Side-chain swaps in a nanobody against an actinomycete isochorismatase-like protein

The starting design is a nanobody (VHH) of 113 residues, modelled with its three CDR loops and part of its framework against a largely helical face of an isochorismatase-like domain-containing protein from Actinomycetes. All structures and outcomes here are computed, so every statement about binding is a prediction and not a measurement.

Target sequence: MNPSTTALVNVHWQRDIVTREGAFGPFFADEVEGRDAVKHAAQALATAREQGALVVYARAAFRPGYPDLVQNCALYEQVAATQCLQEGSEGAEIIPELAPRTGEPVITHARISAFQGTELDLILRARGITHVLVTGVATNVTVEGTARDAVGLGYRTVLVADACAAADERAHDATLATFGLLGSTLNSTDLADAFTTEEIAE

Starting design: DVQLVESGGGLVQPGGSLRLSCAASESLFDVYTMAWYRQGPGEQRELVAVINTRGRIHYADSVKGRFTISRDNAKNMVYLLMSNLRPEDTAVYYCNRAFQRPWGQGTQVTVSS

Co-folded model of the target and the binder:
Amino acid sequence: MNPSTTALVNVHWQRDIVTREGAFGPFFADEVEGRDAVKHAAQALATAREQGALVVYARAAFRPGYPDLVQNCALYEQVAATQCLQEGSEGAEIIPELAPRTGEPVITHARISAFQGTELDLILRARGITHVLVTGVATNVTVEGTARDAVGLGYRTVLVADACAAADERAHDATLATFGLLGSTLNSTDLADAFTTEEIAE
Amino acid sequence: DVQLVESGGGLVQPGGSLRLSCAASESLFDVYTMAWYRQGPGEQRELVAVINTRGRIHYADSVKGRFTISRDNAKNMVYLLMSNLRPEDTAVYYCNRAFQRPWGQGTQVTVSS
Repeated sequence: MNPSTTALVNVHWQRDIVTREGAFGPFFADEVEGRDAVKHAAQALATAREQGALVVYARAAFRPGYPDLVQNCALYEQVAATQCLQEGSEGAEIIPELAPRTGEPVITHARISAFQGTELDLILRARGITHVLVTGVATNVTVEGTARDAVGLGYRTVLVADACAAADERAHDATLATFGLLGSTLNSTDLADAFTTEEIAE
Repeated sequence: DVQLVESGGGLVQPGGSLRLSCAASESLFDVYTMAWYRQGPGEQRELVAVINTRGRIHYADSVKGRFTISRDNAKNMVYLLMSNLRPEDTAVYYCNRAFQRPWGQGTQVTVSS
């Protein structure tokens, strides 16, 4: 992979989603901790920054009063019930362990995929991106949705498997298995080598 | 495709106990995080307790120390043992595979003197 045409898209590393104190913590925090997913995401982030890859964040947030929330599924009903992920709230913030730097785009979205209704594809095209690496939560929801959209838009898509978590191990593994067909997977520790490997036919 | 049936509700005095049961129609129960929710009159459905596939448990603050969630994967059952019940625990109780539709009929718990 050429770092100059690669983006690391970090999905939903937000207090409400990945911490025990957050509204979705009951479903995700144990798996995030058990996989050491934050540490692995930090490792992928450090490698991407060091190699000059584009770093992008995607976070879910809704305006006060939730005019941009559509309660068409159980996930969004839960957002409404807990009144979480409100724009400007602490719960919507990215956790300090993975904090964005100045100049790293932070995409706010109100749907499943980080591409839906956002400037993500515009940013990636403007930077000549050909490869999209994805970290985040949940593996089988926003990570998968974003990764499937990336494939459909013509990007070569890679899941950073040890930097992703779902509510259940089998749900996580099913997404990884799917990306044997739609893209590839790697672990955070292999990313530096993946950047130094020459891709003759790419 | 998994059908979930809640049972064990009823009328109970404050300080009383009830055991709720959730039966699944399929043997794939062990692949899902399971949860109990409740909905009081005119209120939104709220999370009560979660048990994941590794047996890790979370309780809402309002029920900590009074309620116990457990699962028996061999029998496709999830339980909620409720003790020291209060009038504010009055609700329809639902079990669910974390966020999935459809919701079952639930089981009514009424705590009143």

Numbering runs sequentially along each chain, not by an antibody scheme. The binder's L47, V50, H58, A98 and F99 gather around the target's P26 and F27. In CDR2, R54 and R56 pair with acidic target residues, while CDR1 reaches the target's D168 and R170. Swaps always name binder residues, and each candidate is compared with its parent, the best design so far.

What V31A+R54Y does to predicted binding is reduce it. In the parent, V31 rests against the target's R170, and R54 forms salt bridges with the target's E31 and E169. Alanine offers less surface and tyrosine has no positive charge. The candidate cannot be placed reliably, and either swap could be responsible.

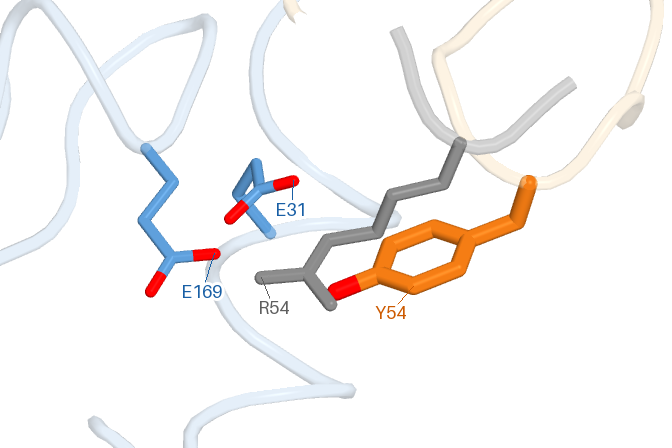
R54Y beside the target's E31 and E169, with the old side chain gray, the new one orange and target residues blue. The close-ups each come from a single predicted structure, whose polar contacts are dashed; the discussion ignores those that don't recur across predictions.

As a result of H58L, predicted affinity decreases. The histidine in CDR2 lies against the target's P26, and with leucine there the binding geometry becomes uncertain. Flat rings stack well on proline, which a branched aliphatic chain may fail to reproduce.

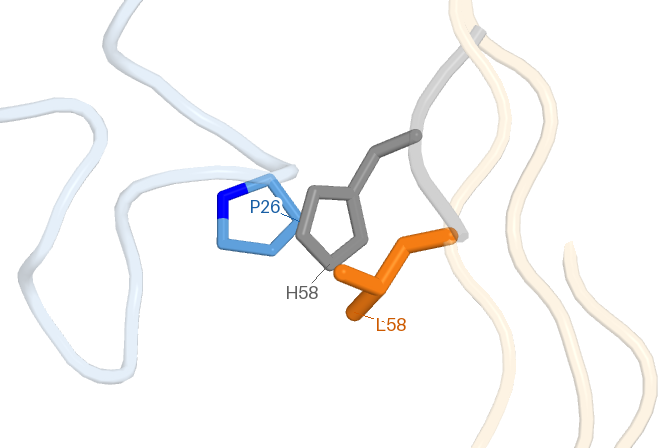
H58L beside the target's P26.

For N52S+R54F, the modelled effect is unfavorable. N52 only grazes the target's D30 and E31, whereas R54 supplies charge pairs that phenylalanine cannot. No dependable complex emerges. Both aromatic replacements of R54 have now fared poorly, though neither was tried alone.

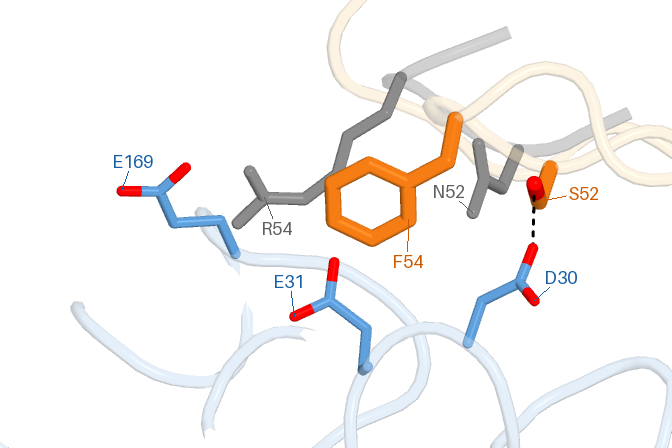
R54F and N52S with the target's D30, E31 and E169.

With T33L+T53A+Q100P, predicted affinity falls far below the parent's. T33 hydrogen-bonds to the target's D168, while T53 and Q100 have only marginal contact. The swaps remove two hydroxyls and constrain the CDR3 backbone with proline, but the model is too uncertain to show which matters.

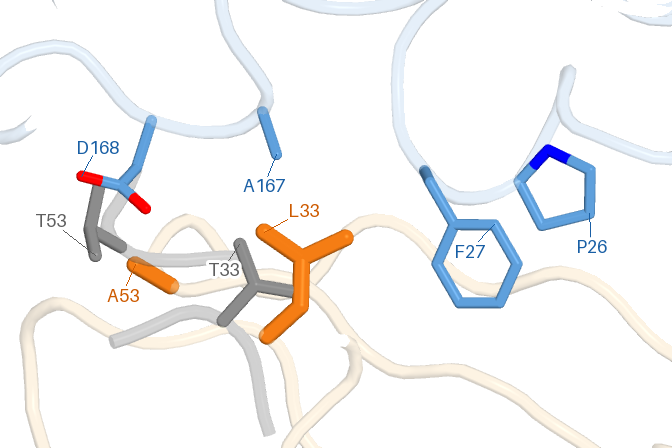
T33L and T53A with the target's P26, F27, A167 and D168.

R101N improves predicted binding and becomes the parent. The CDR3 arginine had a salt bridge with the target's E77, a hydrogen bond to the backbone of Q71 and contact with C73. Asparagine merely brushes the target's C73, A74 and E77, so the contacts do not explain the gain. A shorter side chain may simply be easier to accommodate.

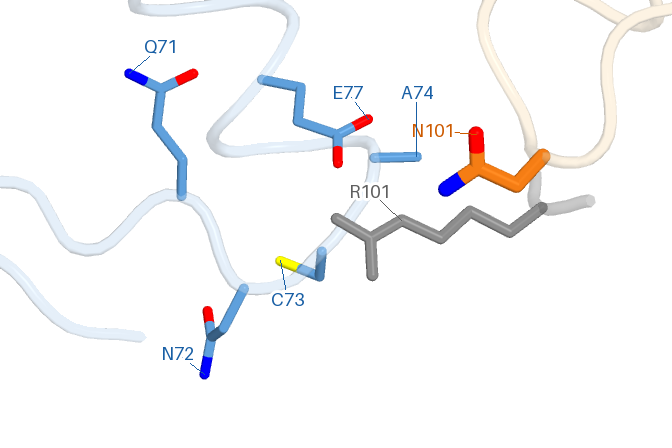
R101N with the target's Q71, N72, C73, A74 and E77.

H58M+A98M lowers predicted affinity. M58 still meets the target's P26 and also reaches R20, while M98 adds the target's F28 to the F27 that alanine touched. Extra contact is thus no guarantee of improvement. Losing the ring at 58 or crowding position 98 could account for the result.

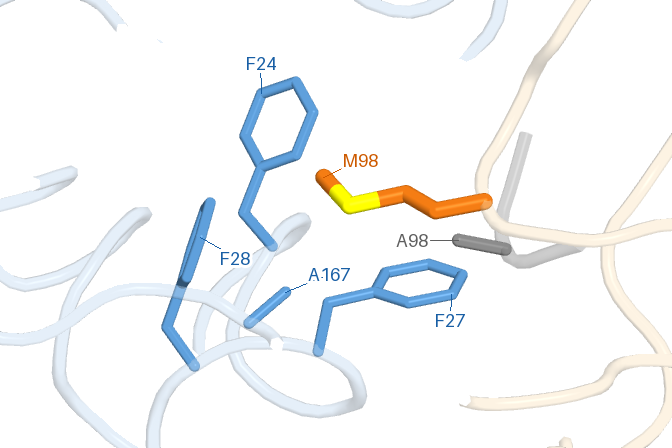
A98M with the target's F24, F27, F28 and A167.

N52T+T53S+H58Y is favorable in the model, and all three swaps are carried forward. Positions 52 and 53 previously made only glancing contact. Now T52 hydrogen-bonds to the target's D30 and S53 to its E31, while Y58 keeps a ring against P26. The binder's T33 trades its bonds with the target's D168 for one to the A167 backbone. Small hydroxyl groups plausibly suit this acidic helix, although no single swap can be credited.

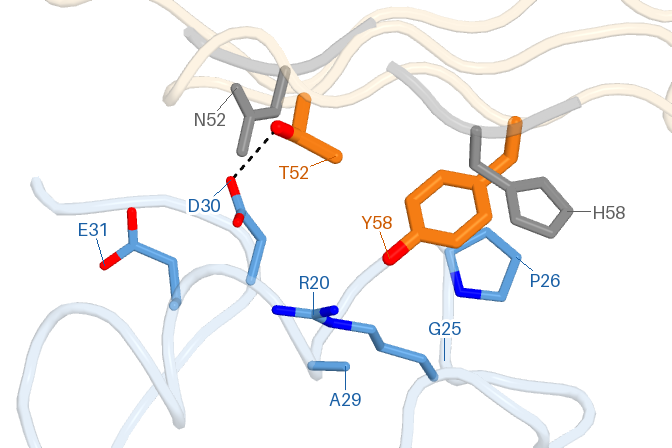
H58Y and N52T with the target's R20, P26, D30, E31 and neighbouring residues.

With F99L+Q100E, predicted affinity rises again, giving a new parent. Like phenylalanine, L99 touches the target's F24, F27 and L75, but it exchanges A74 for F28 and Q78. E100 only skims the target's A74. Elsewhere, the binder's Y37 settles against the target's F27, Q44 bonds to Q71, and T33 regains a backbone bond to D168. Leucine may fit this hydrophobic pocket better, though the glutamate could also contribute.

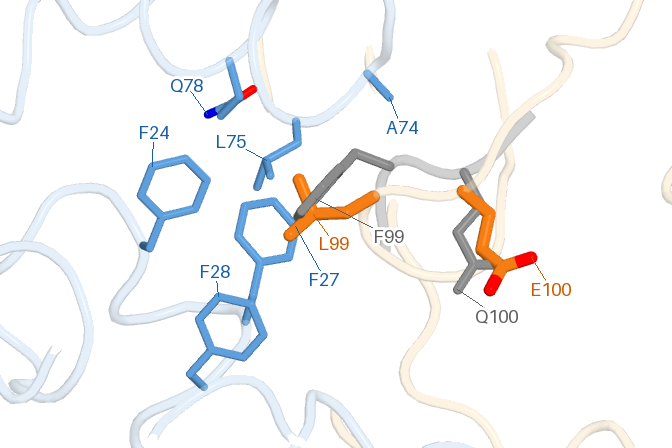
F99L and Q100E with the target's F24, F27, F28, A74, L75 and Q78.

R54K reduces predicted binding sharply. Lysine keeps the salt bridge with the target's E31 but loses arginine's packing along D30, E31 and G34. The binder also loses the bonds from S53 to E31 and T33 to A167, and the contact of Y37 with F27. Charge alone appears insufficient, and the broad guanidinium group probably helps seat the loop.

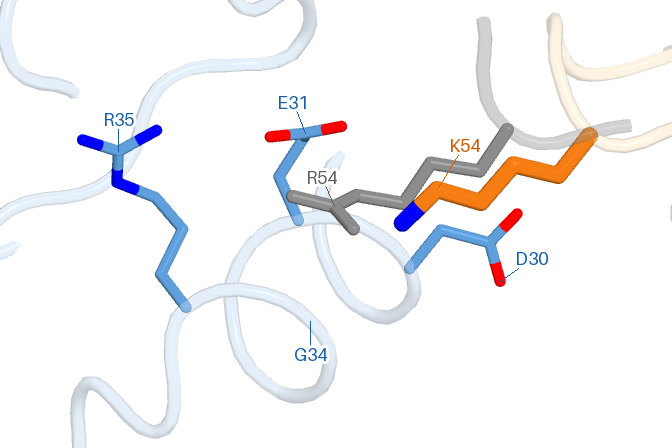
R54K with the target's D30, E31, G34 and R35.

After V31F, predicted affinity holds about level, and the parent stays. Valine at this stage sits just within reach of the target's D168 and R170. Phenylalanine lies against R170, a reasonable partner for an aromatic ring, but the added contact brings no clear benefit.

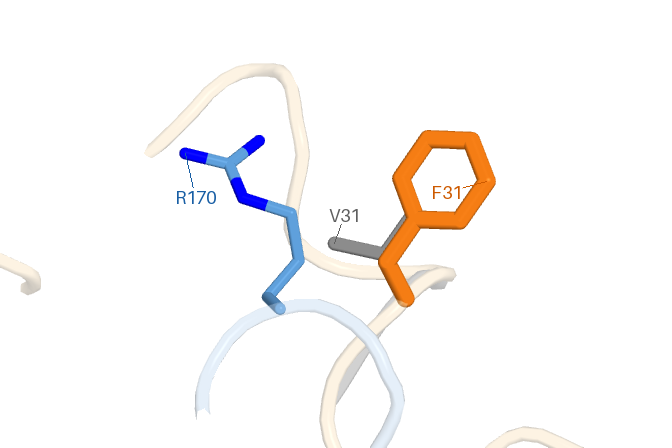
V31F beside the target's R170.

T33V+A98V+L99M is strongly unfavorable in the model. V33 touches the target's A167 without threonine's hydrogen bonds, V98 stays against F27, and M99 fills the pocket but loses Q78. The salt bridge from the binder's R97 to the target's D168 disappears, as do the S53 bond and Y37 contact. The missing hydroxyl at 33 is one suspect, and added bulk at 98 is another.

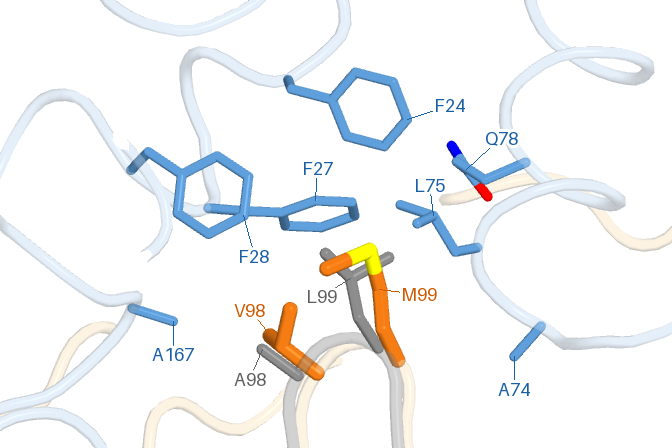
L99M and A98V with the target's F24, F27, F28, A74, L75, Q78 and A167.

With V50L+S53L+Y58M, predicted affinity is far below the parent's. V50 and Y58 both lie against the target's P26, and S53 bonds to its E31. The swaps enlarge the first, remove the ring from the second and put a hydrophobic group where the third met a carboxylate. No trustworthy arrangement results, so their effects cannot be separated.

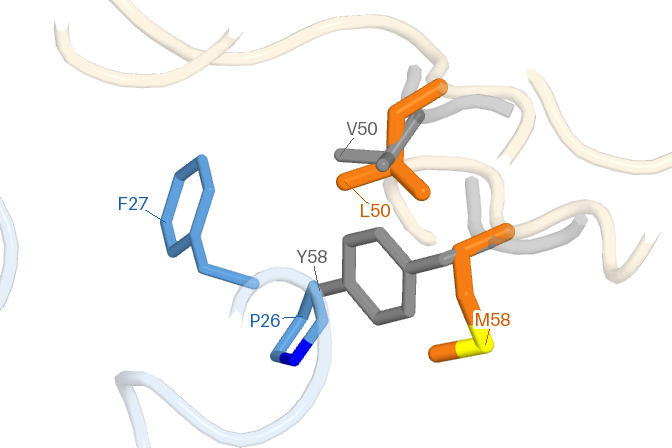
V50L and Y58M with the target's P26 and F27.

L28A+T33H greatly weakens predicted binding. Position 28 gives up a faint contact with the target's R170. H33 bonds to the backbones of the target's F27 and A167 and presses against F27, but the D168 bond is lost, along with interactions made by the binder's Y37, Q44 and S53. The larger ring may displace its neighbours, which would make hydrogen bonding alone inadequate at 33.

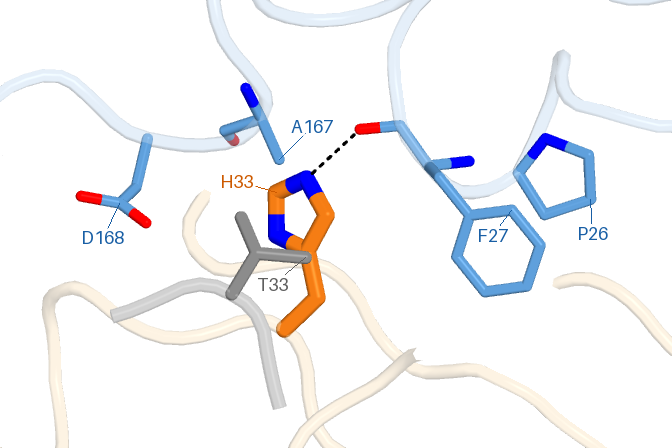
T33H with the target's P26, F27, A167 and D168.

L28E leaves predicted affinity essentially unchanged and is not kept. Glutamate turns leucine's slight contact with the target's R170 into a salt bridge. At the rim of an interface, such a pair may only repay the cost of shedding water.

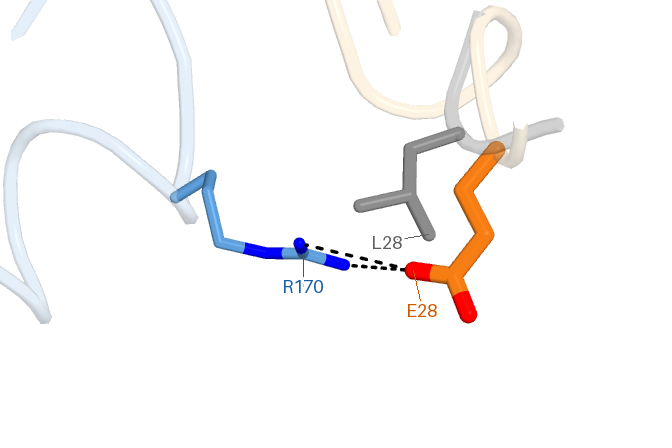
L28E beside the target's R170.

V31F+M34V is favorable in the model and becomes the parent. F31 again rests against the target's R170, while neither methionine nor valine at 34 has lasting contact with the target. Since V31F alone was neutral on the same parent, the gain points to M34V or the combination, perhaps through the shape of CDR1.

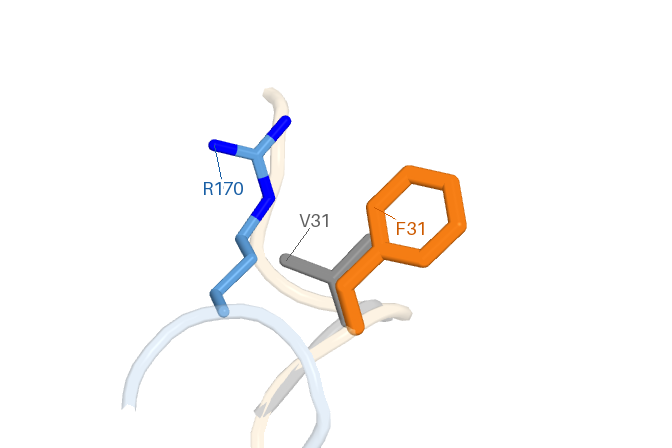
V31F with the target's R170.

With F29L+D30R+I57L, predicted affinity increases, and the swaps are kept. None of these binder positions holds steady contact with the target before or after, so direct interactions offer no explanation. Loop conformation or a more positive charge near an acidic surface may play a part.

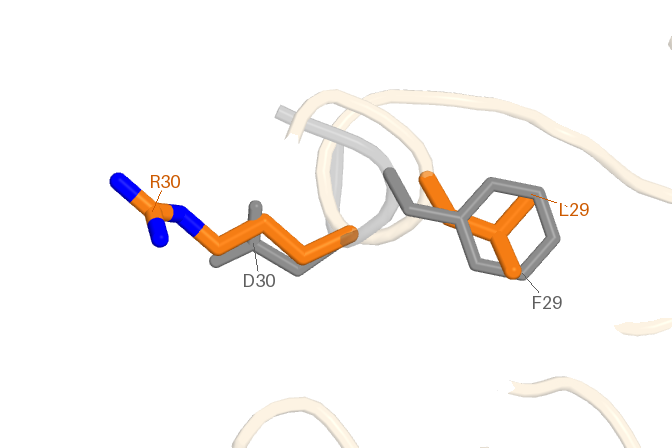
F29L and D30R, with no target residue close enough to be drawn.

This last candidate is the best overall, with a confidently modelled interface and far better predicted binding than the start. It carries F29L+D30R+V31F+M34V+N52T+T53S+I57L+H58Y+F99L+Q100E+R101N.

Final design: DVQLVESGGGLVQPGGSLRLSCAASESLLRFYTVAWYRQGPGEQRELVAVITSRGRLYYADSVKGRFTISRDNAKNMVYLLMSNLRPEDTAVYYCNRALENPWGQGTQVTVSS

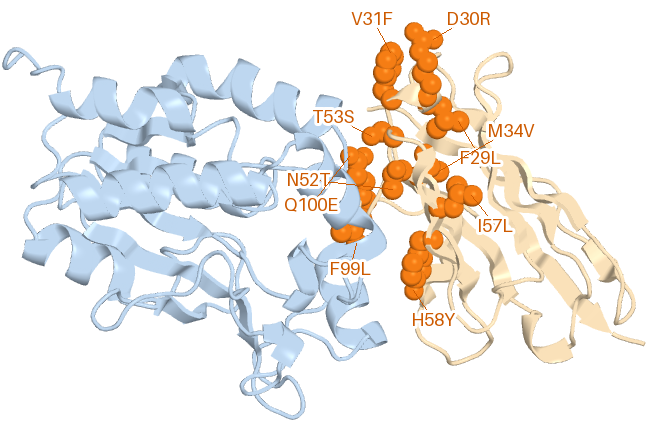
The final complex, with the target pale blue, the binder pale orange and side chains that differ from the start as orange spheres.

The predictions favor a binder that closely covers the target's P26 and F27, using Y37, L47, V50, a small residue at 98 and a ring at 58. Leucine at 99 suits the pocket lined by the target's F24, F27, F28 and L75. Against the target's acidic D30 and E31, they favor small hydroxyl side chains at 52 and 53 and, most clearly, arginine at 54. Threonine at 33 and arginine at 97 hold the target's A167 and D168, and asparagine does better than arginine at 101.

The predictions argue against replacing R54, even with lysine, and against aliphatic residues at 58. Replacing T33 or enlarging A98 also looks unwise, although those swaps were tried only in combination. Extra contact with the target's R170 brings little predicted benefit by itself, whereas loop positions away from direct contact are worth exploring.